The target was a DUF779 domain-containing protein from Betaproteobacteria.

Target sequence: MAIQRVVASDAALNLINDLKLRHGELIFHQSGGCCDGSAPMCFAAGEFMLGDADILLGEIGNVPFYMSKSQYEYWKHTQLIIDAIPGNGGMFSLERPSGLRFITRSRLFTDEELSDL

Starting nanobody binder, numbered sequentially along the chain: QVQLVESGGGLVQAGDSLRLSCAASGRTYSIRIMGWFRQAPGKERERVASISWRGGVTDYADSVKGRFTISRDNAKRTLYLQMNTLKPEDTAVYYCAALANYNKAYWGQGTQVTVSS

Predicted complex (target, then binder):
């Protein structure tokens, strides 16, 4: 019953599985921005170089999901819910040829959930 | 800022080889990933190959695996694409692209590759 800071919709999990078949091991990185304009990006493991300020938020579909420490301060009271919808993915994001893109939806944790973190 | 300048395109015959270069200048230490994209007439722009700027981890589109090799020379801040066994379907404008910190995207102006049968 551990509360997860990041989770994925069924649509996102299906896309993750397809990308694993084509590209092998993956990572996610939530792009910068303080507001609703940030987006999750999906790369082959090692293709996107992590820096000292990047932290592991959790896993979706057994894929590690990273964000910066500064982004974490913005998001730390919310659960990130990664979804996949029609559209063009980010520049180097692996889903781009599929006609789908990953997006970040969010909800506030309840007080009970926050105490369990 | 980052500036990208491609060179090496041209007209070749099927079966020939060609090497593209992309010189990067400006704040290149902020680059996390670089790659080559192409756009053929009547088609969407597609990723051809990408490489982590410092780590050397590569990824390729299925259509070019085994024929194209992406590489970099960090001392010269130059990205390369070695294209072997060229086919008419490789005809496209080829773009150098970079993704830097904070999701900053940079594109070159493109170089034409034409492969005649």
């Amino acid at each position: 019953m551990a509360i997860q800071r990041v989770v994925a919709s069924d649509a996102a999990l299906n896309l993750i599985n397809d990308l694993k078949l084509r590209h092998g091991e993956l990572i996610f990185h939530q792009s910068g921005g303080c507001c609703d304009g940030s987006a999750p990006m999906c790369f082959a493991a090692g293709e996107f170089m992590l820096g000292d300020a990047d932290i592991l938020l959790g896993e979706i579909g057994n894929v590690p999901f990273y964000m910066s420490k500064s982004q974490y301060e913005y998001w730390k009271h919310t659960q990130l819910i990664i979804d996949a919808i029609p559209g063009n993915g980010g520049m180097f994001s692996l889903e781009r040829p599929s006609g789908l893109r990953f997006i970040t939806r969010s909800r506030l944790f309840t007080d009970e959930e926050l105490s369990d973190l | 800022q980052v500036q990208l300048v491609e060179s090496g395109g041209g007209l070749v015959q099927a079966g020939d080889s060609l090497r593209l270069s992309c010189a990067a200048s400006g704040r290149t230490y902020s680059i996390r990933i670089m790659g080559w994209f192409r756009q053929a007439p009547g088609k969407e722009r597609e990723r051809v190959a990408s490489i982590s700027w410092r780590g050397g981890v590569t990824d390729y589109a299925d259509s070019v695996k085994g024929r194209f090799t992406i590489s970099r020379d960090n001392a010269k801040r130059t990205l390369y694409l070695q294209m072997n066994t060229l086919k008419p379907e490789d005809t496209a404008v080829y773009y150098c692209a970079a993704l830097a910190n904070y999701n900053k995207a940079y594109w070159g102006q493109g170089t034409q590759v034409t492969v005649s049968s």

All structures, and every verdict on whether binding rose, fell or held, came from computation rather than measurement.

The first candidate carried L99K in CDR3, where the binder's Leu99 had rested against target Phe43 and Phe92. Of the starting design and the variant, neither was predicted to be the better binder. Lysine kept Phe92 and traded Phe43 for target Met91, so its long hydrocarbon stem probably stood in for leucine. The starting sequence remained the working design.

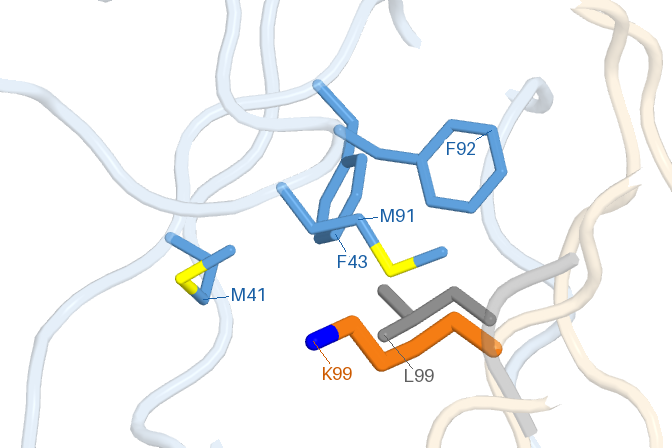
L99K is shown with target Met41, Phe43, Met91 and Phe92, with the old side chain gray, the new one orange and the target's residues blue. These views use one predicted model apiece and draw its polar contacts as dashes; only those that persist from model to model count as bonds in the text.

The next candidate, S50G+D59N+L99P, altered the same leucine and two CDR2 residues. Ser50 had hydrogen-bonded to target Glu47 and touched Phe92, while Asp59 had hydrogen-bonded to target His23 and lain near the like-charged Glu47. Predicted binding went down. The complex could not be modelled with confidence, so the loss could not be traced to any contact or single mutation. All three were discarded.

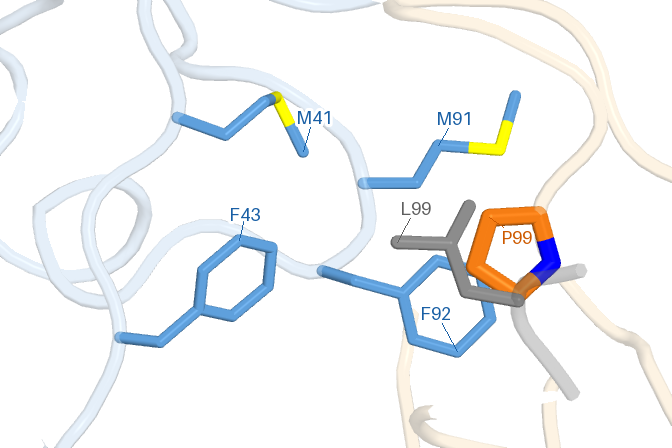
L99P is shown with target Met41, Phe43, Met91 and Phe92.

In V57Y+Y102D+A105I, the outgoing Val57 of CDR2 had touched target Gly46 and Glu47. In CDR3, Ala105 had touched target Met91, and Tyr102 had no steady partner. With these mutations, the hold on the target was expected to strengthen. Tyr57 reached further, to target Ala44, and Ile105 added target Phe92, while Asp102 had no lasting contact at this stage. In the binder's framework, Glu44 gained a hydrogen bond to target Asn88 and Arg45 met Met91. Broader nonpolar contact plausibly helped, although no mutation could be credited alone. This became the working design.

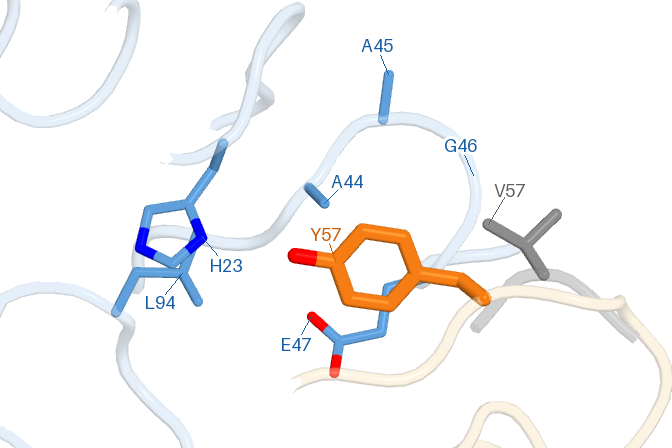
V57Y is shown with target His23, Ala44, Ala45, Gly46, Glu47 and Leu94.

A100D replaced a CDR3 alanine that had no persistent contact with the target. Between the working design and this variant, the better predicted binder was the variant. Aspartate only grazed target Phe48, but binder Ile33 and Leu99 now lay against that ring, and binder Arg32 against target Met49. The benefit may therefore have been indirect, through a better seating of the loops. The mutation was kept.

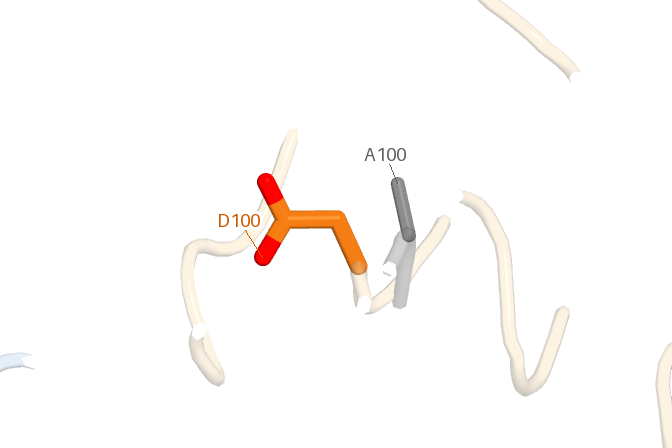
A100D is shown with no target residue near enough to be drawn.

S52Q+L99N+N101D changed Ser52 of CDR2, which had touched target Glu47, along with Leu99, by now in contact with target Phe43, Phe48 and Phe92, and Asn101, which had brushed target His29, Ser31 and Phe48. Computed binding fell. Gln52 gained a hydrogen bond to the backbone of target Gly46, but Asn99 retained only Phe92, and binder Asn103 lost its bond to the His29 backbone. A short polar residue among aromatic rings was a likely cost, though it was not tested alone. The set was dropped.

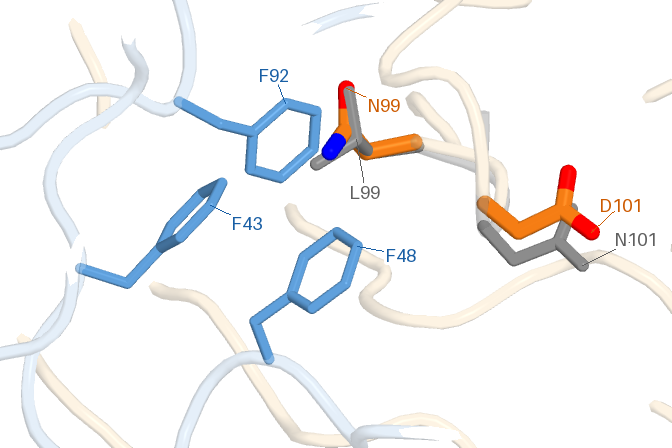
L99N and N101D are shown with target Phe43, Phe48 and Phe92.

L99F put an aromatic ring in place of the leucine lying among target Phe43, Phe48 and Phe92. The interaction was predicted to weaken. Phe99 kept those partners and added target Met41, but binder Asn103 lost Met41 and binder Arg32 lost target Met49. The rigid ring seemed to gain contact at its neighbours' expense, and leucine stayed.

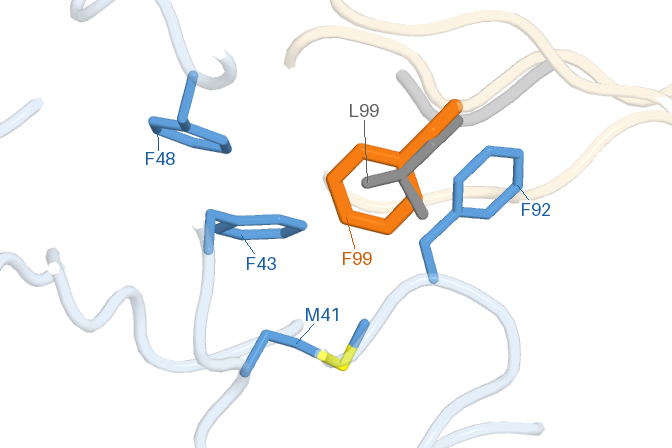
L99F is shown with target Met41, Phe43, Phe48 and Phe92.

I105F enlarged the CDR3 residue that sat against target Met91 and Phe92. Of the two designs, the working design was the better predicted binder by a wide margin. Phenylalanine kept both contacts and extended to target Asp36. A bulky ring reaching toward a carboxylate may have fitted poorly, although the contacts alone did not account for so large a loss. Isoleucine was retained.

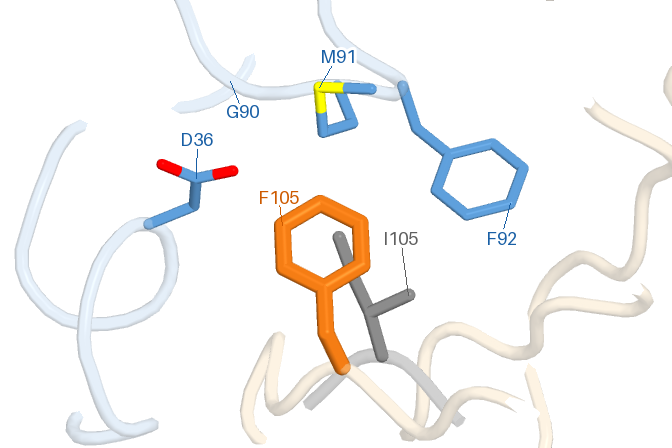
I105F is shown with target Asp36, Gly90, Met91 and Phe92.

R32L replaced the CDR1 arginine that had lain along target Phe48 and Met49 and hydrogen-bonded to the Met49 backbone. Modelled binding declined. Leucine touched only Phe48, and binder Ile33 and Leu99 both lost that ring. Arginine's combination of a long stem and a hydrogen-bonding tip probably helped hold this edge of the interface together, and the mutation was set aside.

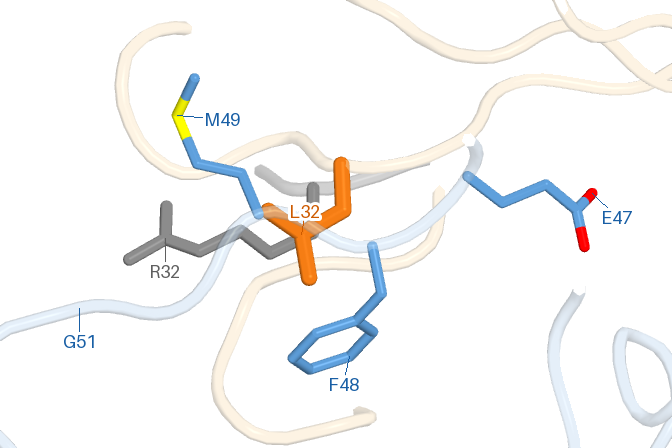
R32L is shown with target Glu47, Phe48, Met49 and Gly51.

R54I replaced another arginine, this one in CDR2, which had rested against target Met49. The association was expected to grow stronger. Isoleucine touched the same methionine, and no other contact changed. Since this arginine had made no steady polar bond to the target, a compact hydrophobic side chain presumably suited the methionine better. Ile54 entered the working design.

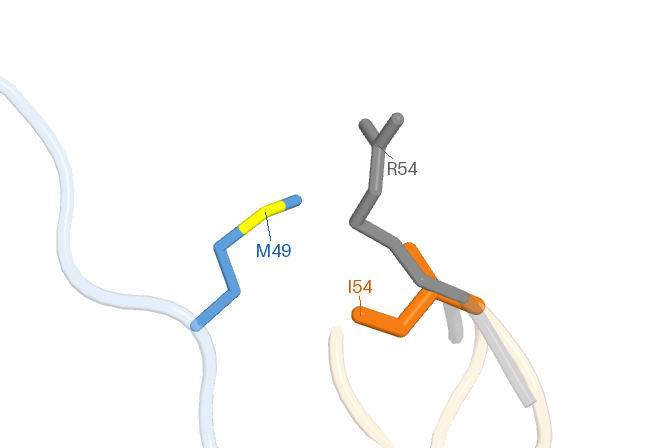
R54I is shown with target Met49.

D59Y changed a CDR2 aspartate that by then only skimmed target His23. Compared with the working design, the variant was predicted to be the better binder. Tyrosine settled against target Leu94, while binder Arg47 and Ser50 gained nonpolar contact with target Phe92. Exchanging a little-used charge for a ring likely extended the hydrophobic interface, and Tyr59 was carried forward.

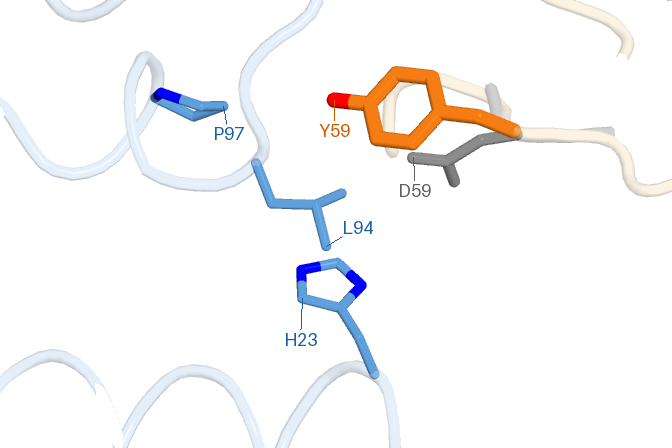
D59Y is shown with target His23, Leu94 and Pro97.

R32F+S52V+N101D removed the arginine that held target Phe48 and Met49, the serine beside target Glu47, and the asparagine that lightly touched target His29, Ser31 and Phe48. Predicted binding dropped steeply. Val52 kept Glu47, but Phe32 touched target Phe43 instead of the arginine's partners. Binder Leu99 lost Phe48, and binder Asp102 lost hydrogen bonds it had by now formed to the backbone of target Gly32 and Gly33. Losing the arginine probably contributed, given R32L, but the other mutations may have shared the cost. None was kept.

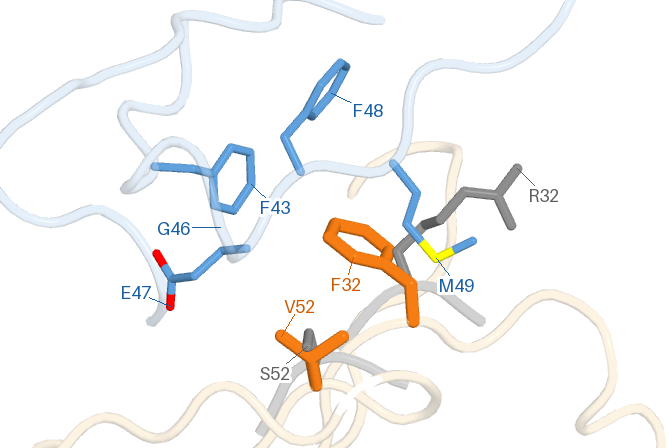
R32F and S52V are shown with target Phe43, Gly46, Glu47, Phe48 and Met49.

L99G removed the side chain that bridged target Phe43, Phe48 and Phe92. The grip on the target was predicted to weaken greatly. Glycine made only a faint contact with Phe92, and the hydrogen bonds from binder Asp102 to target Ser31, Gly32 and Gly33 were partly lost and partly rearranged. An unfilled space and a looser CDR3 were the likely causes, so Leu99 remained.

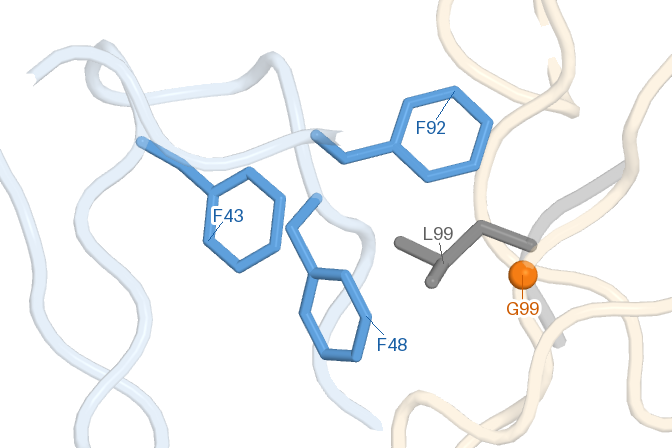
L99G is shown with target Phe43, Phe48 and Phe92.

R32Y offered tyrosine in place of the arginine that touched target Phe48 and Met49 and bonded to the latter's backbone. Of the two, the working design was by far the better computed binder. Tyrosine preserved both nonpolar contacts but not the hydrogen bond, and binder Lys104 lost target Gly33. Every replacement tried at position 32 lacked that bond, suggesting that the bond or the positive charge mattered more than covering the surface. Arginine stayed.

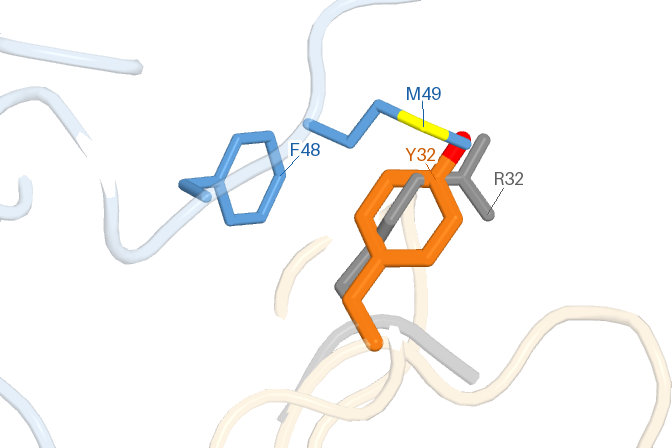
R32Y is shown with target Phe48 and Met49.

N103L changed a CDR3 asparagine that had hydrogen-bonded to target His29 and touched Met41. Binding was expected to go down. Leucine spread across target His29, Ser31, Met41, Phe43 and Phe48, but the His29 bond disappeared, as did bonds from binder Asp102 to the target's Ser31–Gly33 loop. The extra nonpolar contact apparently could not repay that polar network, and the mutation was not adopted.

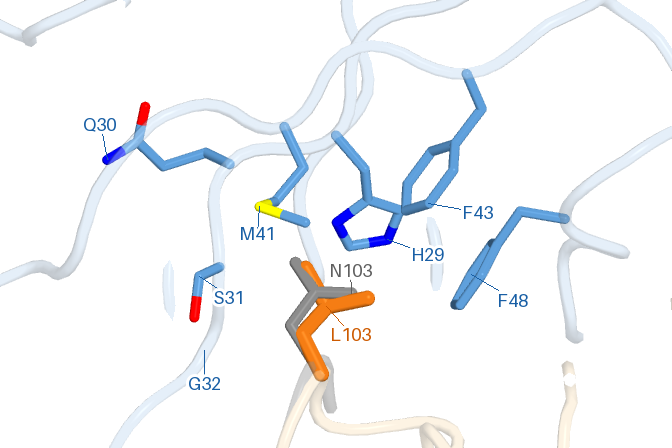
N103L is shown with target His29, Gln30, Ser31, Gly32, Met41, Phe43 and Phe48.

I105L swapped the isoleucine against target Met91 and Phe92 for its isomer. The modelled interaction weakened. Leucine had the same partners, yet binder Asp102 lost bonds to target Ser31 and Gly32, and binder Ile54 lost target Met49. Together with I105F, this suggested that isoleucine's shape, branched close to the backbone, helped position the loop. The working design was unchanged.

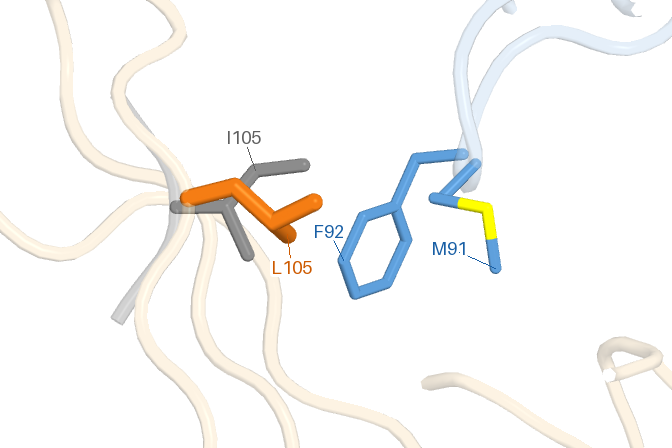
I105L is shown with target Met91 and Phe92.

A98R placed a long, charged side chain at a CDR3 position where alanine had only grazed target Phe92. The better predicted binder was the working design, and by a large margin. Arg98 gained no new partner. Binder Arg32 left target Met49 for a salt bridge with target Asp54, and binder Leu99 lost target Phe48. The added bulk or charge may have disturbed the neighbouring loops, and alanine was retained.

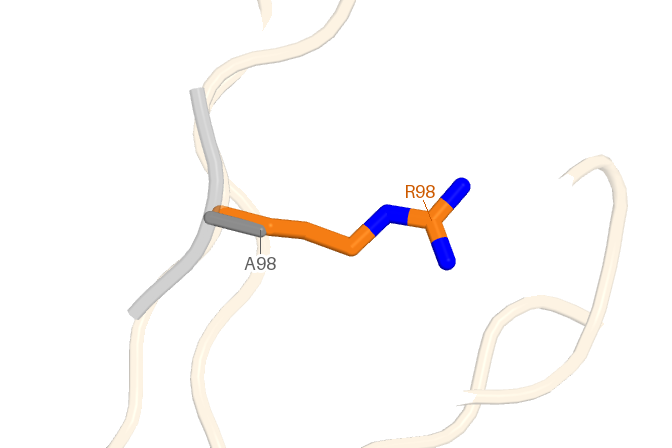
A98R is shown with no target residue near enough to be drawn.

The best design overall was the one reached with D59Y, carrying R54I+V57Y+D59Y+A100D+Y102D+A105I. It was predicted to bind far better than the starting design, with a confidently modelled interface.

Final sequence: QVQLVESGGGLVQAGDSLRLSCAASGRTYSIRIMGWFRQAPGKERERVASISWIGGYTYYADSVKGRFTISRDNAKRTLYLQMNTLKPEDTAVYYCAALDNDNKIYWGQGTQVTVSS

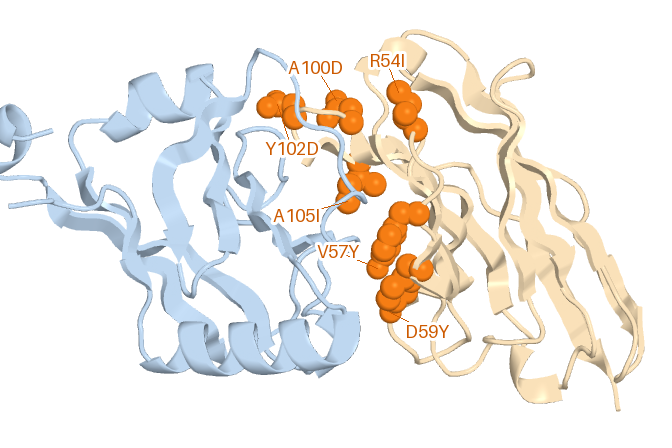
The whole final complex is shown with the target pale blue, the binder pale orange and the side chains that differ from the start as orange spheres.

The predictions favored a binder that covered the target's Phe43, Phe48, Met91 and Phe92 with well-fitted nonpolar side chains. Binder position 99 suited leucine, with lysine's long stem tolerated in the starting design, and position 105 suited isoleucine. Binder Ile33, Phe37 and Trp107 completed this core. In CDR2, the favored residues were isoleucine at 54 against target Met49, tyrosine at 57 by target Ala44 and Glu47, and tyrosine at 59 against target Leu94.

Around the core, the predictions favored polar anchors: binder Arg32 on the target's Met49 backbone, Asn103 on target His29, and Asp102 on the target's Ser31–Gly33 loop. Binder Arg47 paired with target Glu47, though it was never varied, and aspartate at 100 appeared to help indirectly. The predictions disfavored phenylalanine at 99 or 105, glycine at 99, leucine at 105, arginine at 98, and leucine or aromatic replacements for the anchors at 32 and 103. Touching more of the target was no assurance of better predicted binding when neighbouring contacts or hydrogen bonds were given up in exchange.